One phenylalanine on the target touches both helices of this 65-residue minibinder. It belongs to an O-methyltransferase domain-containing protein from leotiomyceta, and lies in a hydrophobic patch bordered by charged residues.

Target: MSALPESKNMDRVRVDEASRLKLQDSLRSAAEAMETPNDTMLRLFNGALEVPMIKAGCDIGLFKTLVASQTPMTTAEIANNTKADPALLARILRYLAATRFITETGKDQFGANLSTQSLADPAIEGSLYYIFTISIPAYLALPEFLRQTSFQTPPGTKCAWQQSVKTDMDFFPYYKQYPEQLSYFQKLMSVPRDGEWFDVVSFAEEAANVSSDRALFVDIGGSIGHQSKRLRLKYPTLPGRVIVQDLPESVNVAPPAPGVEFMAYDFFTPQPVHGARFYYMRTVLHDWDEENSIKILKNTAAAMGADSQLLIDEMALPNKGVHWWSTCLDLHMYTMLNALERTVDQWHELLAKADLKIVEIRTYASVMNNAIIVVERK

Starting binder: METEGEYDLFIFNQLMNLIDELEEEGVSSNSDMFEEDESDPPSVRSKRRHARRFQRMLFRYFMSF

A model of the two together, with the target as the first chain:
Amino acid sequence: MSALPESKNMDRVRVDEASRLKLQDSLRSAAEAMETPNDTMLRLFNGALEVPMIKAGCDIGLFKTLVASQTPMTTAEIANNTKADPALLARILRYLAATRFITETGKDQFGANLSTQSLADPAIEGSLYYIFTISIPAYLALPEFLRQTSFQTPPGTKCAWQQSVKTDMDFFPYYKQYPEQLSYFQKLMSVPRDGEWFDVVSFAEEAANVSSDRALFVDIGGSIGHQSKRLRLKYPTLPGRVIVQDLPESVNVAPPAPGVEFMAYDFFTPQPVHGARFYYMRTVLHDWDEENSIKILKNTAAAMGADSQLLIDEMALPNKGVHWWSTCLDLHMYTMLNALERTVDQWHELLAKADLKIVEIRTYASVMNNAIIVVERK
Amino acid sequence: METEGEYDLFIFNQLMNLIDELEEEGVSSNSDMFEEDESDPPSVRSKRRHARRFQRMLFRYFMSF
Repeated sequence: MSALPESKNMDRVRVDEASRLKLQDSLRSAAEAMETPNDTMLRLFNGALEVPMIKAGCDIGLFKTLVASQTPMTTAEIANNTKADPALLARILRYLAATRFITETGKDQFGANLSTQSLADPAIEGSLYYIFTISIPAYLALPEFLRQTSFQTPPGTKCAWQQSVKTDMDFFPYYKQYPEQLSYFQKLMSVPRDGEWFDVVSFAEEAANVSSDRALFVDIGGSIGHQSKRLRLKYPTLPGRVIVQDLPESVNVAPPAPGVEFMAYDFFTPQPVHGARFYYMRTVLHDWDEENSIKILKNTAAAMGADSQLLIDEMALPNKGVHWWSTCLDLHMYTMLNALERTVDQWHELLAKADLKIVEIRTYASVMNNAIIVVERK
Repeated sequence: METEGEYDLFIFNQLMNLIDELEEEGVSSNSDMFEEDESDPPSVRSKRRHARRFQRMLFRYFMSF
């Protein structure tokens, strides 16, 4: 998994992604196993300082300056380019070099490394600005928020982020008032994602006998048909109908897509397309609590035939050993929206209540735990 | 629409439009703007539902490096 760009001129040692992640985890575990209690305290202390100091570096253009330079720079040269007080800058540079975000190449000589190059990238800089200005204040509000709610899940979208900015508004309505901060979010949308669900579902094999008049793929809540269009592009001659279902507001603005039908449908009502080979839900059920999710699922279940499958495209967190980044994302969703991601056990429990069963879970993004949950009627 | 990032930007723009439309319909931005209310007209309920979904989608993608 690598969503971050890498420079050819500053290449890291490369291995396949699964091996890289396993090695990274082993090195982290070994380092942590060697910590004394004092070492742990020092790591936590630095954890609080790192992002603020990196943000300060971004503010004065430090990382971009070092990346643009052909040779290592002195404190004085960097001070001239960044307008910083040289005495103060020297202390900042020493810290950033000791923490390996820049490289000290000699006495009063500083250069870029791979981390420096990453921090100079506009998309990653946008992420850092978002983390510093929006995420961290919200995270700092979490302990008091949890105490005030007695560690219970509050109703609706009440969250620690609202407490941190002292608002009753939802996130995006709030930030429409602050275009600069909203722009940090926009910069991240150009970062490539890792993982592809087509890697774990082969329609050439799994849909080989679908007749041309049968619904092949019913994209429930498919918006303007992004995934259905991708399916048709990947499998242009696959027989069967590809049907995108969403509310009129989405389907009425969908650009035409050859081989894709659009249908207005509210998934809280009976599913009108019966006996499809596949029904598909991507990022639908994570919006809804258990009661509403059961209603949505029962409507699809009632339309499924003997060889119908429901493909749920969501995060499916392992019941143990969840990747730390997935746990971070889950808590971020709680912090910002009072939203959660489901574990494998929670998916089993939910689907059983809708008279459905999981046949298989096909993980296609190992860090994020994005998966196709293959579901059939009981 | 060539990439997931381009689709995310489309969703972002649609969310901004939905917020404007909800405000024009008289929905207060100082409360649970995206929470469906049974007393709302069907068009308002639909806009709230889409806005809530789009907001959650964008957050999930924001953390996907």

All structures and binding effects here are computed rather than measured, and may be mistaken.

What happens with S to R at position 46? In the binder's second helix, S46 hydrogen-bonds to target E249.

Result: The variant ranks about the same and is set aside. Arginine gains a salt bridge to E249 and touches L247, but some packing elsewhere disappears.

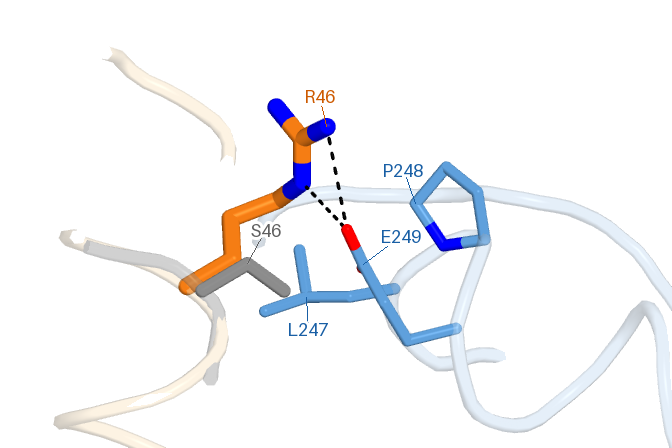
S to R at 46 beside target L247 and E249, with the old side chain gray, the new orange and the target blue. Dashes in these pictures mark polar contacts in a single prediction; the text counts only contacts that most of the models share.

What about F to Y at position 34 with R to V at 60? Loop residue F34 rests against target D170 and P173. R60, in the second helix, pairs with target E314 and contacts M315 and N370.

Result: This pair is predicted to bind far worse. The binder cannot be placed reliably, so contacts offer no explanation.

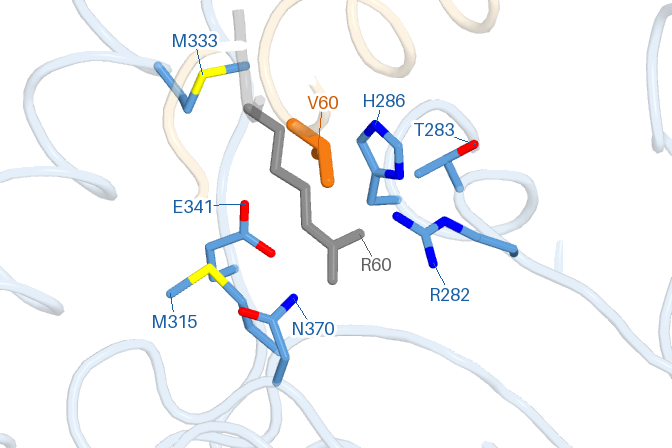
R to V at 60 near target M315 and N370.

How do E to A at position 36 and F to V at 65 fare? Loop residue E36 grazes target W288, while terminal F65 lies against target S127 and W325.

Result: The ranking hardly moves, and neither change is kept. Alanine has no stable partner and valine finds target V191, suggesting that neither original side chain is essential.

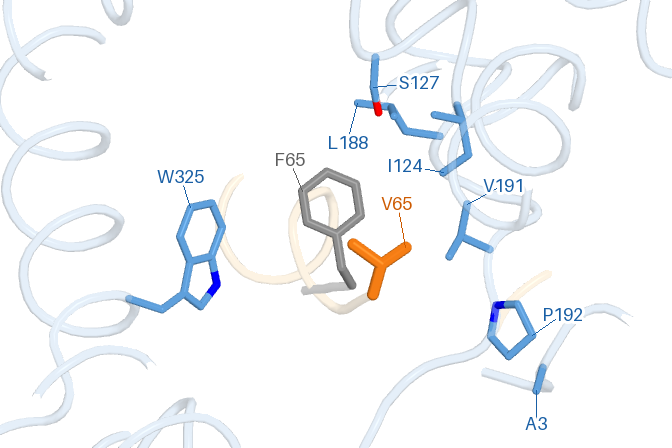
F to V at 65 among target S127, V191 and W325.

What follows from R to M at position 60, replacing the partner of target E314?

Result: Predicted binding is similar, so the start stays. Methionine rests against target T283, and the salt bridge appears dispensable.

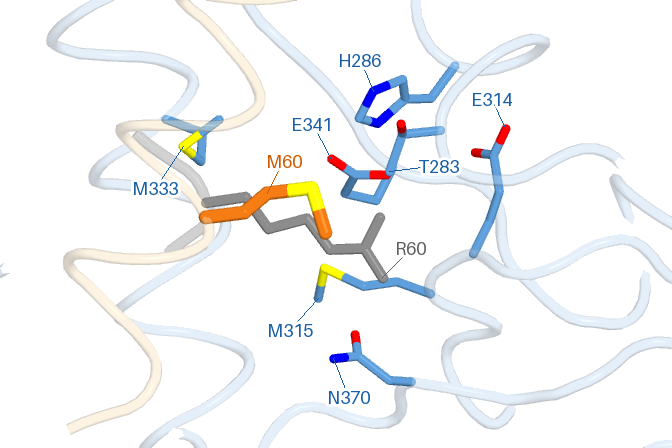
R to M at 60 near target T283 and E314.

What about Y to W at position 7 with R to V at 60? Y7, in the first helix, lies against target I224 and H226, and R60 pairs with E314.

Result: By the model, this variant is far less likely to bind, and its placement is uncertain. Both variants with V60 fare badly, perhaps because valine is short and suits helices poorly, but neither isolates it.

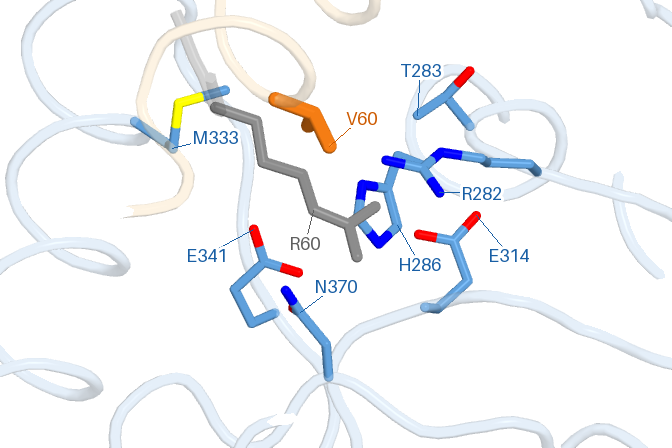
R to V at 60 near target E314 and N370.

How do Y to F at position 7 and M to Q at 33 compare? Y7 meets target I224 and H226, and loop residue M33 touches target P173.

Result: The variant ranks far worse. F7 keeps both partners, but Q33 makes no lasting contact and neighbouring F34 loses its packing against target D170 and P173. A loosened loop is plausible, though the missing tyrosine hydroxyl could also matter.

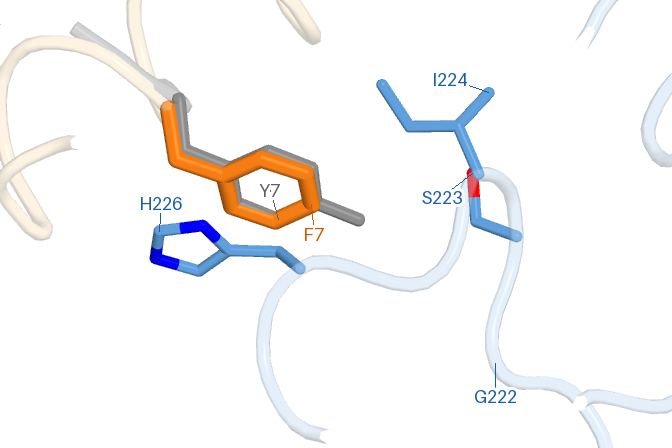
Y to F at 7 beside target I224 and H226.

What if D to R at position 32 accompanies S to R at 46? Loop residue D32 sits near the similarly charged target D170, and S46 bonds to target E249.

Result: This variant is predicted to bind better, and both changes carry forward. R32 forms a salt bridge with target D168 and contacts K158 and Q162, while R46 pairs with E249. Binder E35 also gains contacts. Since R46 alone made little difference, relief of repulsion at 32 is a likely reason.

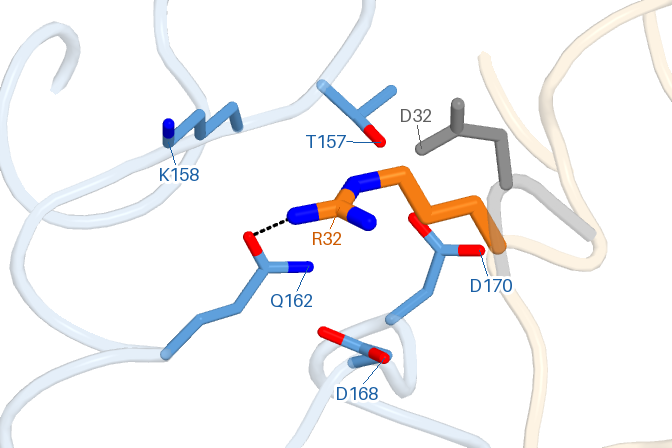
D to R at 32 among target K158, Q162, D168 and D170.

What does R to S at position 32 do, given arginine's contacts with target K158, Q162 and D168?

Result: It ranks about level with the best design so far, which keeps R32. Serine only brushes D168 and D170, so removing the acid may matter more than adding a salt bridge.

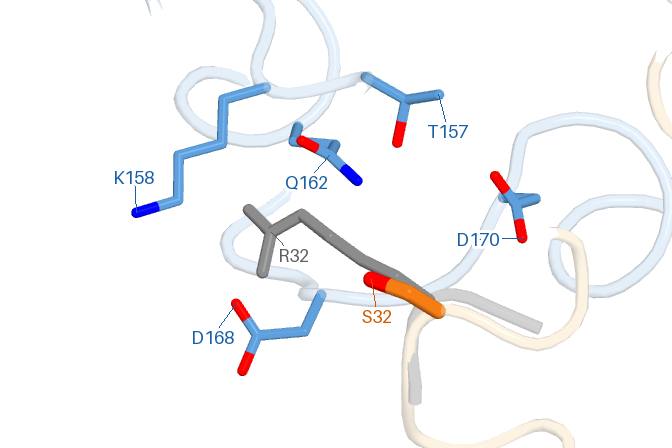
R to S at 32 near target D168 and D170.

What about E to H at position 35 with R to Y at 49? Loop residue E35 contacts target G156 and T157. R49, in the second helix, pairs with target D266 and leans on F268 and W288.

Result: Predicted binding changes little, and neither is adopted. Histidine keeps both partners, while tyrosine retains only W288. The contacts do not explain why that loss is tolerated.

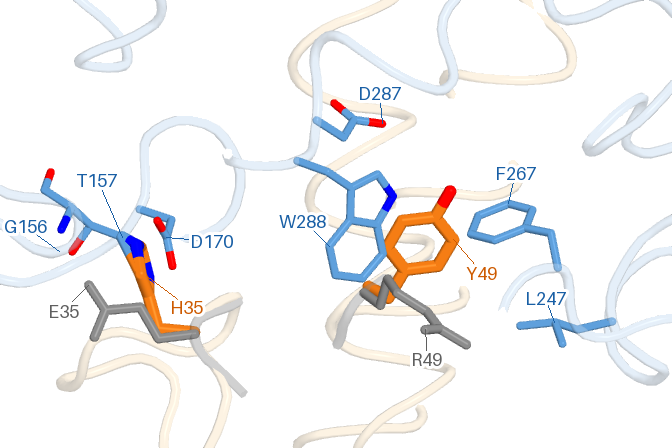
E to H at 35 and R to Y at 49, with target G156, T157 and W288.

How does F to R at position 12 fare? From the first helix, F12 nestles among target F172, L182, Q186 and M189.

Result: The variant ranks worse. Arginine keeps only Q186, probably because its charged tip suits this mostly hydrophobic surface poorly.

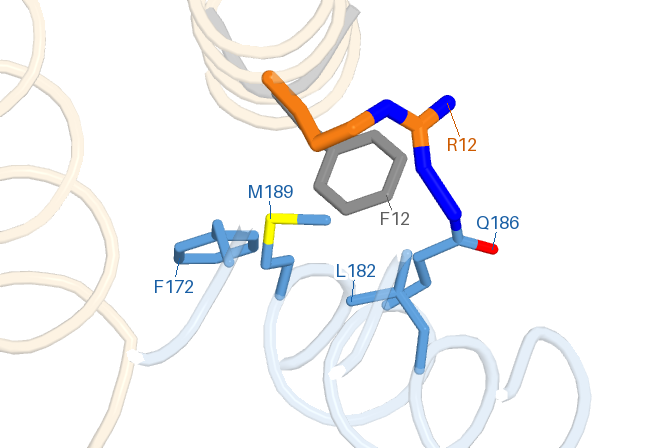
F to R at 12 among target F172, L182, Q186 and M189.

And F to I at position 59? In the second helix, F59 contacts target F171, F172, F185, H332, M333, M336 and L337.

Result: By the model, binding is more likely, and I59 is kept. It gives up F185 and H332, while binder F12, M16 and Q55 gain packing. The smaller hydrophobic side chain may let both helices settle closer.

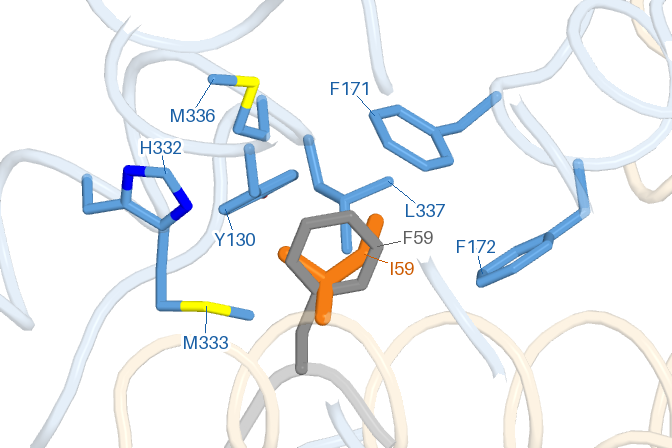
F to I at 59 among target F171, F172, M333 and L337.

What comes of L to K at position 9 with R to M at 60? L9, in the first helix, touches target M189. R60 now pairs with target E314 and E341 and contacts M315, L329, M333 and N370.

Result: The ranking is much the same, and neither change stays. K9 still touches M189, and M60 lies against H286, L329, M333 and E341. Their long side chains may preserve enough packing.

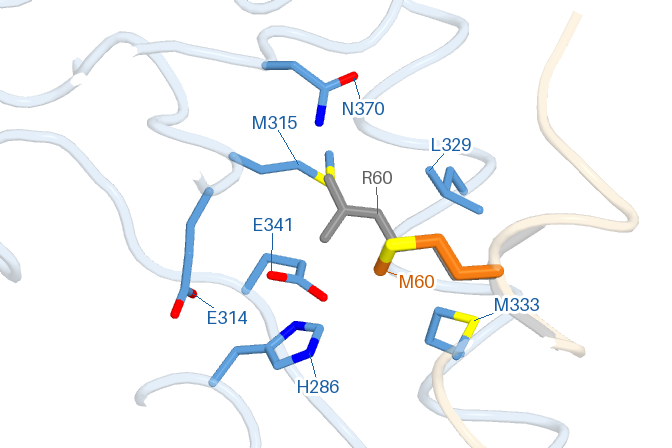
R to M at 60 near target L329, M333 and E341.

What about R to S at position 32 with I to V at 59? R32 now rests on target K158, and I59 sits against the patch around F171 and F172.

Result: The pair ranks about equally and is set aside. Serine makes only glancing contacts, and valine loses just F172, so a smaller hydrophobic residue seems sufficient.

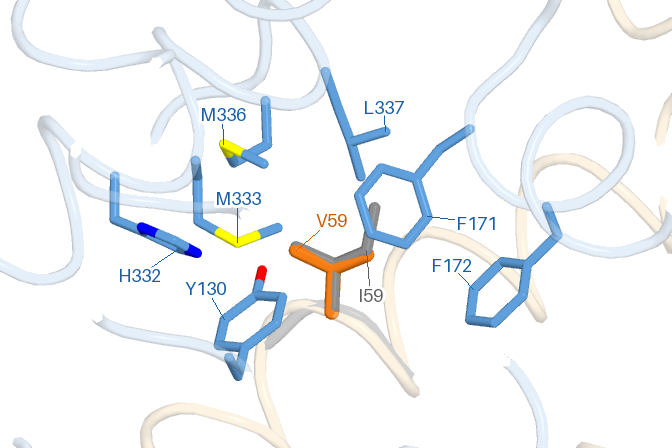
I to V at 59 near target F171, F172 and M336.

How do D to G at position 8 and R to E at 60 fare? D8, in the first helix, pairs with target R193, and R60 with E314 and E341.

Result: Predicted binding holds roughly steady, and neither is kept. Glycine skims target M189, while glutamate touches M333 and sits near the like charge of E341. The contacts leave this tolerance unexplained.

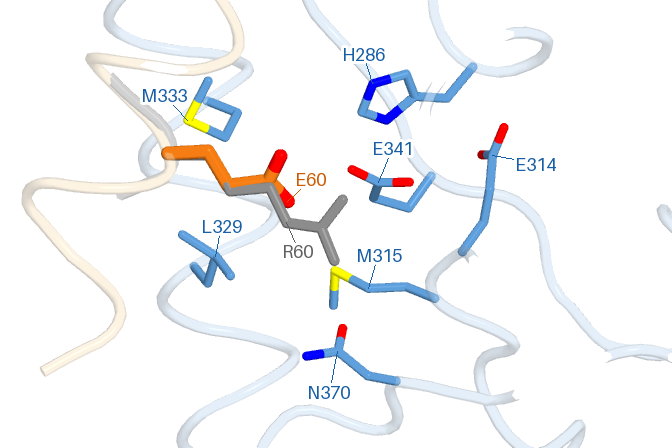
R to E at 60 near target M333 and E341.

What about N to Y at position 30 with R to K at 46? Loop residue N30 grazes target D168 and M169, while R46 touches target L247 and pairs with E249.

Result: With a similar ranking, the best design so far stands. Tyrosine settles against M169 and lysine keeps only L247, effects that may be small or may cancel.

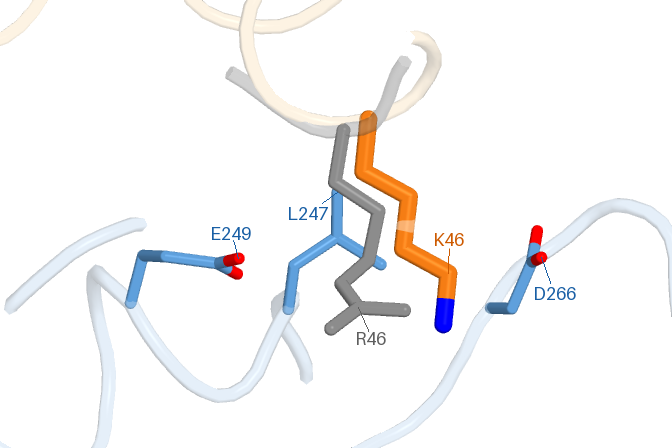
R to K at 46 beside target L247 and E249.

What happens with D to F at position 8 and R to K at 60? D8 forms a salt bridge with target R193, and R60 with E314 and E341.

Result: The variant is predicted to bind better, and both changes are kept. F8 only brushes target M189. K60 retains the E341 bridge and its hydrophobic packing, while binder E4 switches from target R230 to R282 and binder R52 regains W288. A subtle repositioning may help, but neither change can be credited alone.

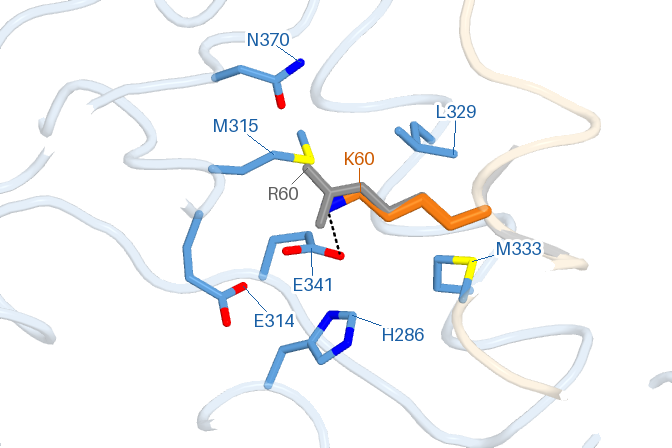
R to K at 60 among target M315, L329, M333 and E341.

This last variant is the best overall and ranks far better than the start. It carries F8, R32, R46, I59 and K60, and its interface is predicted with confidence.

Final binder: METEGEYFLFIFNQLMNLIDELEEEGVSSNSRMFEEDESDPPSVRRKRRHARRFQRMLIKYFMSF

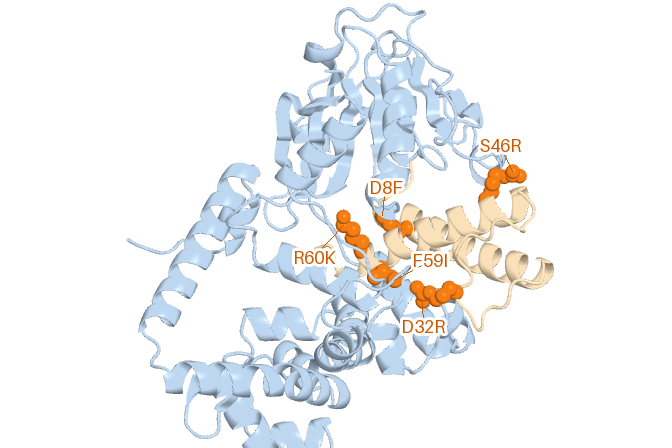
The final complex, with the target pale blue, the binder pale orange and changed side chains as orange spheres.

The predictions favor a hydrophobic core, with binder F12, L15, M16, I19, L58, I59 and F62 gathered around target F172. Phenylalanine is preferred to arginine at 12, and isoleucine to phenylalanine at 59, where valine also seems acceptable. Around this core, binder E4, D20, R53 and R56 meet opposite charges, though no variant tests them.

At 32, the predictions favor arginine or serine over an acid beside target D170. Position 60 accepts several long side chains, with lysine, accompanied by F8, in the top design. They argue against V60 and for retaining Y7, M33 and F34, although these warnings rest on paired changes.